The target is the twitching motility protein PilT from Actinomycetes.

Target sequence: MERHDGGSNGRSSVAPDGPPGRPVAAPVGTLDVVVDPDLRLHLPPARRADRVQVRTTSTVTVGHVVQSLGVPLTEVGVLELDGVGVDPGTRAVGRRLVVTPVPHPQPVPTWPPRFVLDVHLGALARRLRLVGLDVAYERDADDDSLAAQALAGDRVLLTRDRELLRRRLLSVPPRHGAFVHATATDEQMVEVLRRFAPPLAPWTRCLRCGAQLEPAAKAELAHLLPAGTRRTYEEFARCTGCGRPFWRGAHSAGLEAVVRRAQEALHHM

Starting minibinder sequence: MGMFDGEVSIVIEKNGQKAELYAWIDFDIEGNEEQHIEIKAESPDLITKEDFEEFFKRRKELKEELKKEREEFVKEMKEEQ

Predicted starting complex, target first:
Amino acid sequence: MERHDGGSNGRSSVAPDGPPGRPVAAPVGTLDVVVDPDLRLHLPPARRADRVQVRTTSTVTVGHVVQSLGVPLTEVGVLELDGVGVDPGTRAVGRRLVVTPVPHPQPVPTWPPRFVLDVHLGALARRLRLVGLDVAYERDADDDSLAAQALAGDRVLLTRDRELLRRRLLSVPPRHGAFVHATATDEQMVEVLRRFAPPLAPWTRCLRCGAQLEPAAKAELAHLLPAGTRRTYEEFARCTGCGRPFWRGAHSAGLEAVVRRAQEALHHM
Amino acid sequence: MGMFDGEVSIVIEKNGQKAELYAWIDFDIEGNEEQHIEIKAESPDLITKEDFEEFFKRRKELKEELKKEREEFVKEMKEEQ
Repeated sequence: MERHDGGSNGRSSVAPDGPPGRPVAAPVGTLDVVVDPDLRLHLPPARRADRVQVRTTSTVTVGHVVQSLGVPLTEVGVLELDGVGVDPGTRAVGRRLVVTPVPHPQPVPTWPPRFVLDVHLGALARRLRLVGLDVAYERDADDDSLAAQALAGDRVLLTRDRELLRRRLLSVPPRHGAFVHATATDEQMVEVLRRFAPPLAPWTRCLRCGAQLEPAAKAELAHLLPAGTRRTYEEFARCTGCGRPFWRGAHSAGLEAVVRRAQEALHHM
Repeated sequence: MGMFDGEVSIVIEKNGQKAELYAWIDFDIEGNEEQHIEIKAESPDLITKEDFEEFFKRRKELKEELKKEREEFVKEMKEEQ
């Protein structure tokens, strides 16, 4: 007399001699997780499929299941367990979990979106400042400081560190965290721009400190500029935060290409 | 953009995987150097010894160019006093 109730593949017609009393086993279930195509990049390569089977217990949560697959909860918009919308803290007792990404453009704590970047994203911080975004970045910030700047400062924390994004408050709407998938800096920039669809204001912020630039008359800057620069360039600005003069000199051609790429990325949305 | 700054970026792509060697260098008017290096790879084998050599060669060249720009600026300021 051996069978699986409800999902059983059993074949026994008659139990010979009644079974011994069965101990109560810990629940063991199989949950089919349907991960939206736009989130499958987070899955290990061996598990990148339209369905992933996960063994569960009665105590494991939906959020735990999703994160165990490699998907940060900051990237998740909707969780549906057996057709019902659920919170990540819901127990993963069911047959099918559908995981849908946050919408793009993503809702943000404030508009225009403001950012704080992980210490490993300094190149990206420079790119985003170039196109006019309000970006906090410090080379030596620790994880607690980054999370505090995100939550207290109403900034979206950008990082490639999944462990940092496990901080629950970063994934509670409005989300204060976002994963950056691309590796190359200009691809990271395009990824962020398409995700947040922010207004751009190229050449309006200091690349070093992020403060606004103000236009400055050439004469006001003359004591800070070489004679060749004064003769060659007519458009000057000064950083309102650090006071550095700005002009688009010999090394700016690559940055002009970055600005064009950023504008193009948003024109195709 | 700023007074004496520049960057170097080398992106490597093999079999759909990417790596980047990135550097940014900045000198203030007093000659204090600030620099930032980021090396990113989707797998450890993407960046060859030759790629590192090319990256650091280009970074060194950029650094020397920025130093010359600053030295010329300082000379011109002294001549205008």

All structures and binding effects described here come from computation, not measurement.

The first variant, Y22W/E38V/K40R, is a probable large impairment. In the starting design, binder Y22 rests on target A123, binder E38 hydrogen-bonds to the backbone of target G122 and A123, and binder K40 hydrogen-bonds to target T183 and T185. The variant cannot be placed reliably, so its contacts are unknown. Valine's side chain cannot accept hydrogen bonds, which makes E38V a suspect, though the swaps cannot be judged separately. The starting design remains the incumbent, the design on which further swaps are made.

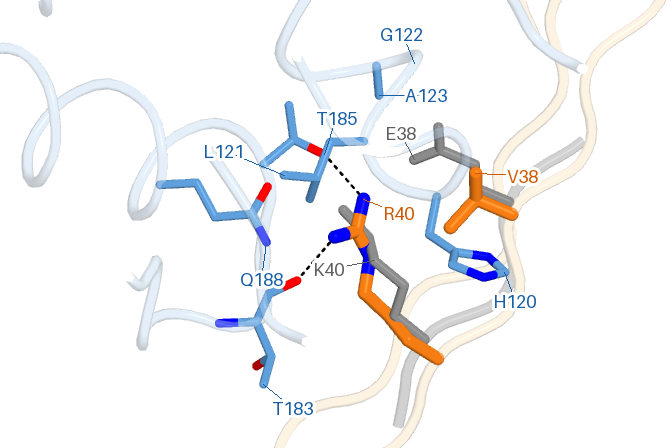
Binder swaps K40R and E38V near target G122, A123, T183 and T185, with old side chains gray, new ones orange and target residues blue. Throughout, dashed lines are the polar contacts of just the one model drawn; a bond that most other predictions lack is treated as absent in the text.

Carrying M1D/E20N/E80M, the binder is probably much weaker than the incumbent. Binder M1 lies against target W203, L207 and F246, a greasy patch ill suited to aspartate. The other swaps alter binder E20, which hydrogen-bonds to target T185, and remove the charge pairing binder E80 with target R230. No dependable complex emerges to show which matters most.

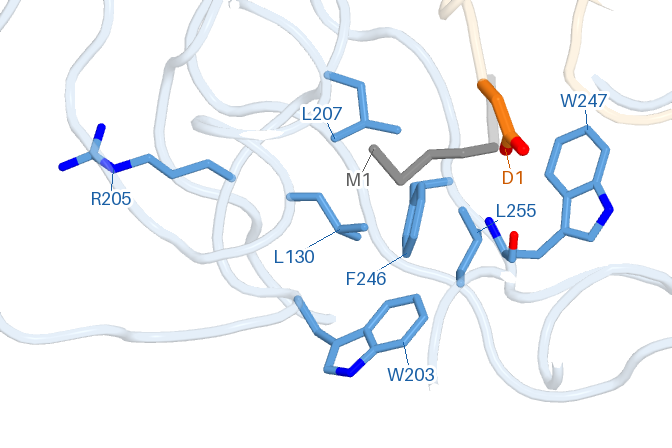
Binder swap M1D beside target W203, L207 and F246.

Swapped into the incumbent, Y22W/E34W/H36E is predicted to impair binding. Binder E34 forms salt bridges with target R139 and R208, which tryptophan cannot keep. Binder Y22 also gains bulk beside target A123, while binder H36, only loosely engaged, becomes acidic. Lost charge pairing is a plausible cause, but the variant's placement is uncertain.

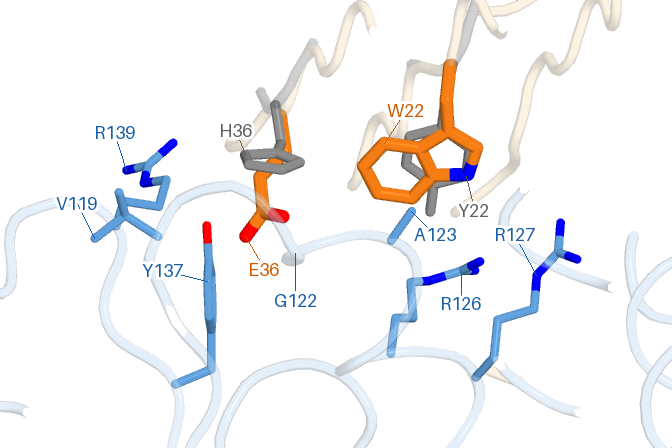
Binder swaps Y22W and H36E near target A123, R126, Y137 and R139.

E34Y/E38N on this target is a probable severe impairment. Both swaps neutralize binder acids, one facing target R139 and R208, the other the backbone of target G122 and A123. Those last residues begin a helix, where exposed backbone NH groups generally welcome a carboxylate. Polarity alone may be insufficient at these positions, although there is no trustworthy bound arrangement to inspect.

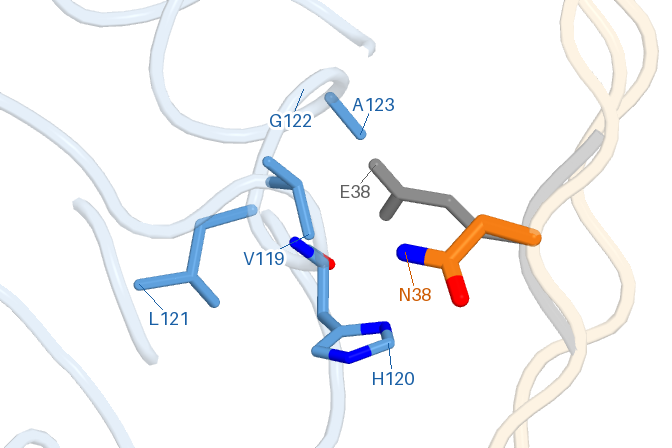
Binder swap E38N near target G122 and A123, with the variant laid onto the earlier design's pose.

With M3A/D5E/E76I, the binder is probably stronger, and this variant becomes the incumbent. Binder residue 3 shifts its contact from target P245 to W247, and binder E5 keeps the aspartate's salt bridge to target R126. Binder I76 trades a hydrogen bond to the backbone of target A227 for contact with P226. Nearby, binder M77 gains target L224, while binder F73 loses target P226 and binder E80 loses target R230. A better nonpolar fit may outweigh those losses, but no single swap can take the credit.

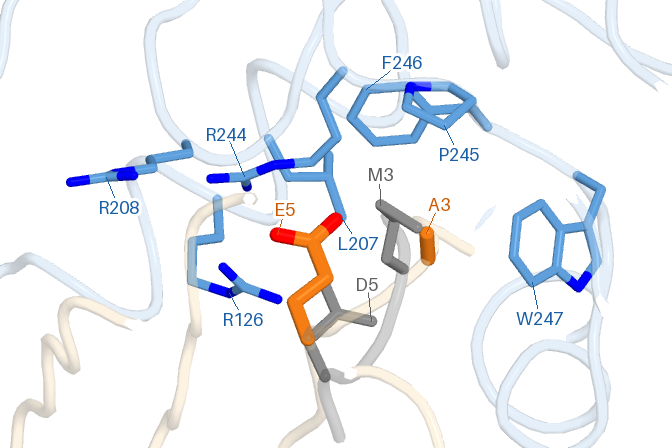
Binder swaps M3A and D5E near target R126, P245 and W247.

Introducing Y22I/H36R is expected to weaken binding. Binder I22 still touches target A123 but lacks the tyrosine's hydrogen bond to target R126. Binder R36 brings positive charge close to target R126 and R139, suggesting repulsion. The salt bridge from binder E5 to target R126 also disappears, as does the backbone hydrogen bond from binder Q35 to target R139.

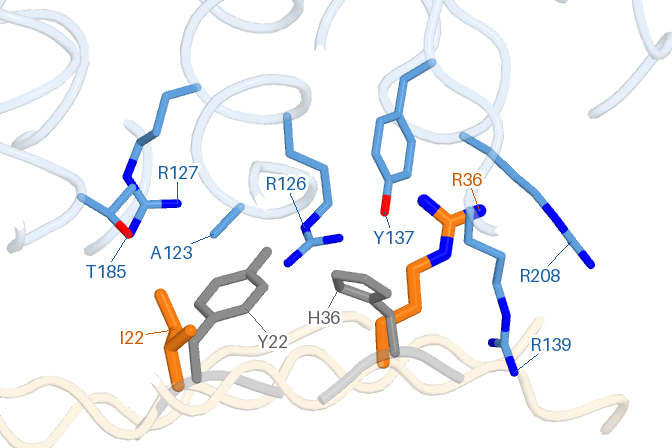
Binder swaps H36R and Y22I near target A123, R126 and R139.

E7Y/D26N/L62H is a probable major setback. In the incumbent, binder E7 pairs with target R126 and R127, and binder D26 with target R208 and R244, whereas binder L62 only grazes target H251. The variant finds no convincing placement, perhaps because it withdraws two acids from an arginine-rich surface.

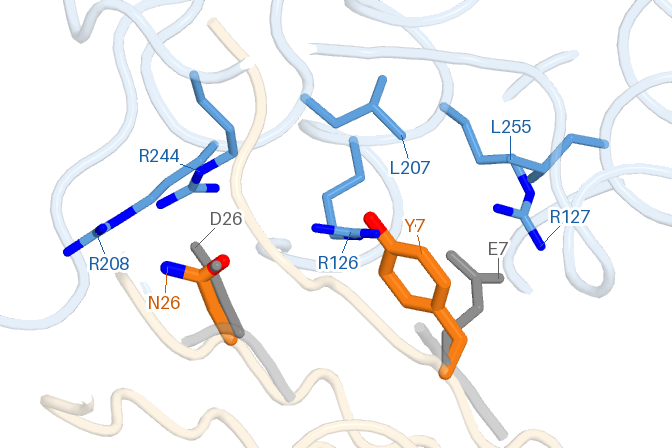
Binder swaps E7Y and D26N near target R126, R127, R208 and R244, with the variant overlaid on the earlier design's pose.

Carrying M1R/E38Y, the binder probably holds less tightly than the incumbent. Binder residue 1 moves from target L255 to W203 and F246. Binder Y38 touches target G122 and hydrogen-bonds to Y137, but gives up the glutamate's bonds to the backbone of target G122 and A123. Binder Q35 also loses its bond to target R139. The new contacts seem not to repay these losses.

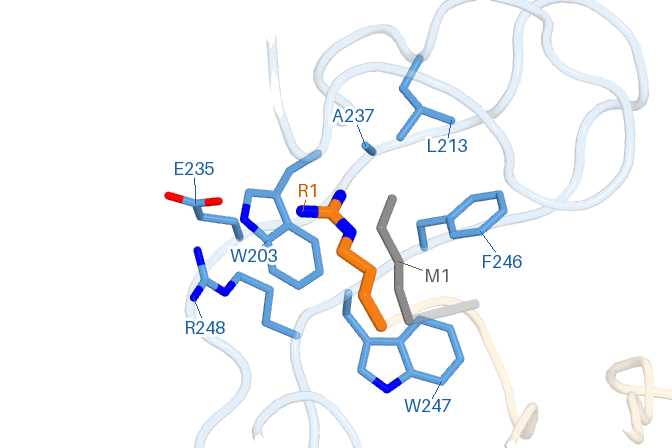
Binder swap M1R beside target W203 and F246.

Swapped into the incumbent, K18R/H36Q boosts predicted binding, and both swaps are carried forward. Binder R18 preserves the lysine's salt bridge with target E187. Binder Q36 hydrogen-bonds to target R126 and Y137, where histidine made only glancing contacts, although binder E5 and E7 lose their salt bridges to R126. A neutral amide can donate and accept hydrogen bonds without repelling arginines, so Q36 is the likelier contributor, though it is not tested alone.

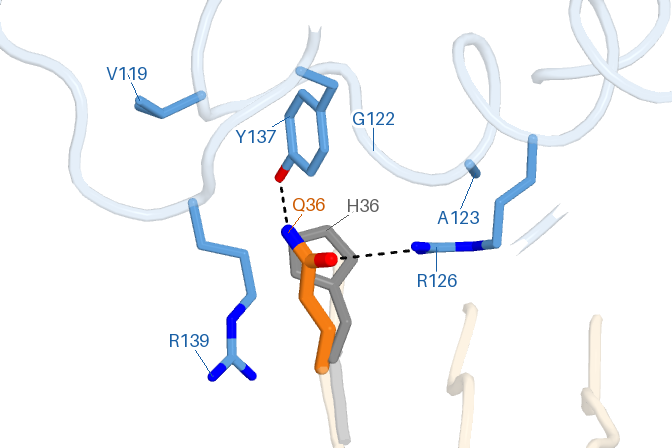
Binder swap H36Q among target R126, Y137 and R139.

Y22M/E34W/E38L on this target is a probable large impairment. Nonpolar side chains replace the binder's hydroxyl that bonds to target R126, its acid that pairs with target R208, and its acid at the backbone of target G122 and A123. The modelled complex is unreliable, but the outcome suggests that hydrophobic bulk is a poor substitute for these polar links.

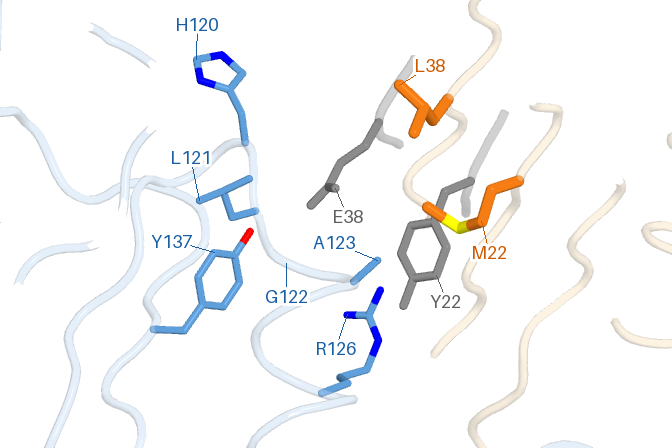
Binder swaps E38L and Y22M near target G122, A123 and R126.

With R18A/E69T/M77Y, the binder is probably stronger than the incumbent, which it replaces. Binder A18 gives up the salt bridge to target E187, and binder T69 the hydrogen bond to target H251. Binder Y77 leans on target L224, as methionine did, while binder E13 now sits near the like-charged target E187. These contacts do not explain the gain, though they suggest that the two lost links are dispensable.

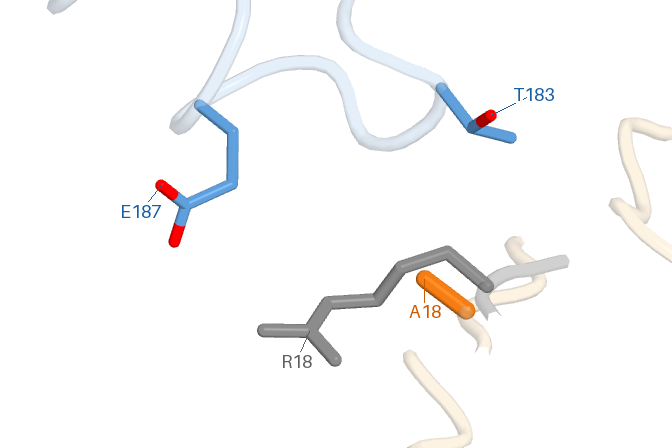
Binder swap R18A near target T183 and E187.

Introducing F4N/Y22L/E38L sharply reduces predicted binding. Binder N4 loses the phenylalanine's contact with target W247. Binder L22 keeps target A123 but cannot bond to R126, and binder L38 merely brushes A123 instead of gripping its backbone. The whole binder shifts, with its M1 leaving target L255 and its A3 leaving target P245. Weakening separate anchors together may explain such widespread disruption.

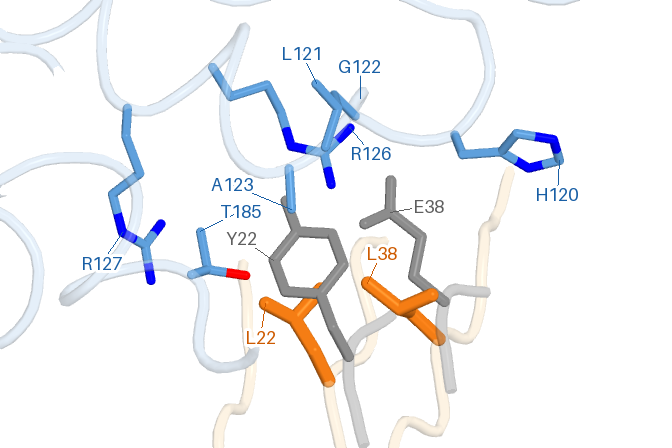
Binder swaps E38L and Y22L near target G122, A123 and R126.

E5L/W24D/E34D is a probable heavy loss. Binder L5 gains contact with target L207, binder D24 forms a salt bridge with target R126, and binder D34 still pairs with target R139 and R208. However, the broad ring of binder W24 no longer lies against target R126 and R208, and binder A3 loses its backbone hydrogen bond and packing with target P245. Aromatic faces suit arginine side chains, so the missing ring may matter, but the contacts explain the size of the drop poorly.

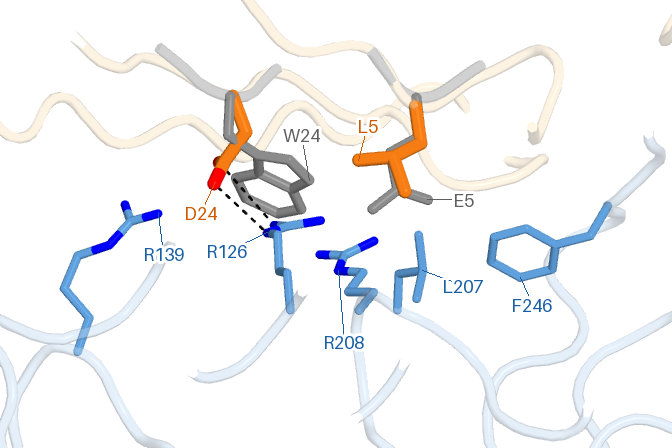
Binder swaps E5L and W24D near target R126, L207 and R208.

Carrying E5F/F27W, the binder is probably weaker than the incumbent. Both positions previously made only faint contact. Now binder F5 settles against target L207 and F246, and the backbone of binder W27 bonds to target R244. Meanwhile binder A3 loses target P245, and binder W24 loses target R208. Both variants with a hydrophobic residue 5 lose the P245 link, hinting that filling this spot disturbs the neighboring binder loop.

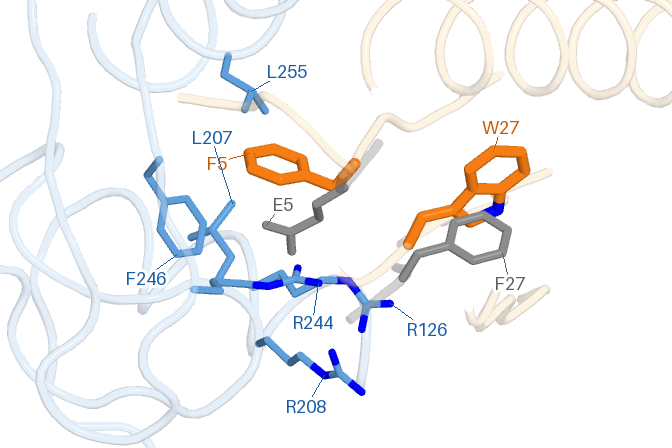
Binder swaps E5F and F27W near target L207, R244 and F246.

Swapped into the incumbent, E7V/E20L/Y77R is predicted to impair binding greatly. Valine cannot keep binder E7's salt bridge with target R127, nor leucine binder E20's hydrogen bonds with target T185. Arginine puts a charge where binder Y77 meets the nonpolar target L224. Each is a plausible mismatch, and no reliable structure distinguishes among them.

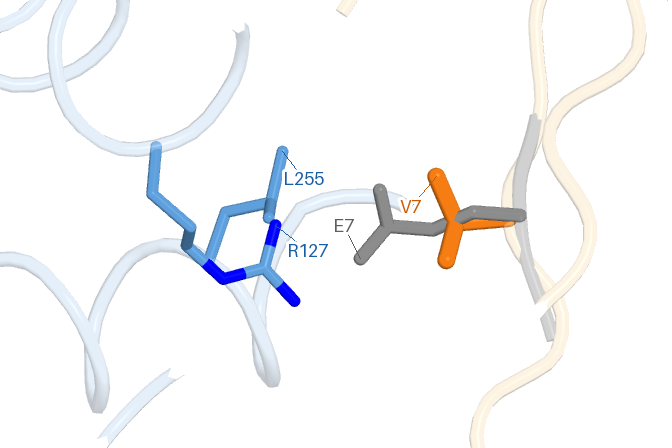
Binder swap E7V near target R127 and L255, with the variant superimposed on the earlier design's pose.

D28E/K40T on this target is a probable large impairment. Binder E28 forms a salt bridge with target R208, where aspartate only skimmed target R244. Binder T40 still touches target T183 but loses the lysine's hydrogen bonds to the T183 backbone and to T185. Lysine's reach and amino group may be worth more than the added charge pair, and the incumbent stands.

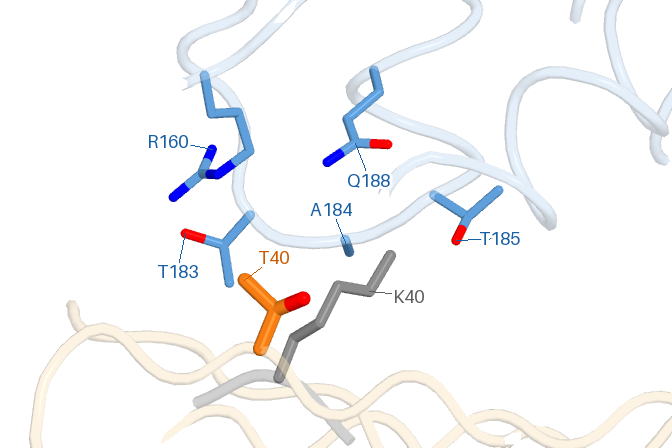
Binder swap K40T near target T183, A184 and T185.

The best design overall carries M3A/D5E/K18A/H36Q/E69T/E76I/M77Y relative to the start, and is predicted to bind far better, with a confidently modelled interface.

Final sequence: MGAFEGEVSIVIEKNGQAAELYAWIDFDIEGNEEQQIEIKAESPDLITKEDFEEFFKRRKELKEELKKTREEFVKIYKEEQ

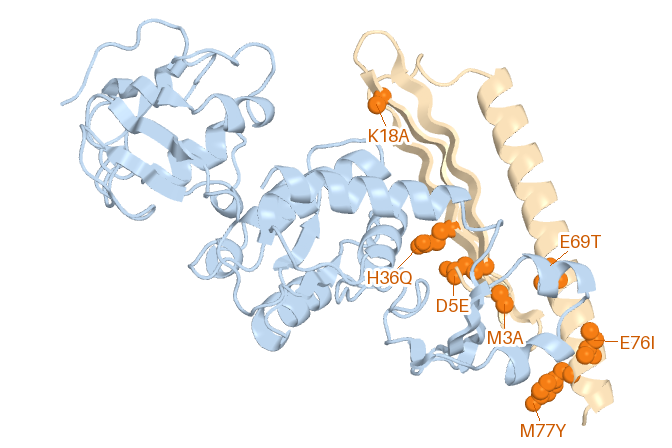
The whole final complex, with the target pale blue, the binder pale orange and side chains that differ from the start as orange spheres.

The predictions favor a binder whose strands meet the target's arginines with acids and aromatic rings. Binder E7 pairs with target R127, binder D26 with target R208 and R244, and binder E34 with target R139 and R208. Around target R126, they favor tyrosine at binder position 22, tryptophan at 24 and neutral glutamine at 36. They also favor keeping specific hydrogen bonds: binder E38 at the backbone of target G122 and A123, and binder E20 and K40 at the target's T183 to T185 stretch.

Nonpolar contact belongs on the binder's N-terminal loop and helix. In the loop, M1, a small A3 and an aromatic F4 cover target L207, L255, P245 and W247. On the helix, binder F73, I76 and Y77 gather around target L224 and L225.

Because swaps always come in groups, these preferences are inferences. With that caution, the predictions argue against stripping the binder's engaged acids, replacing its Y22, W24 or K40, placing a charge at its position 36, or adding hydrophobic bulk at its position 5. A new contact is generally a poor trade when an established anchor is lost with it.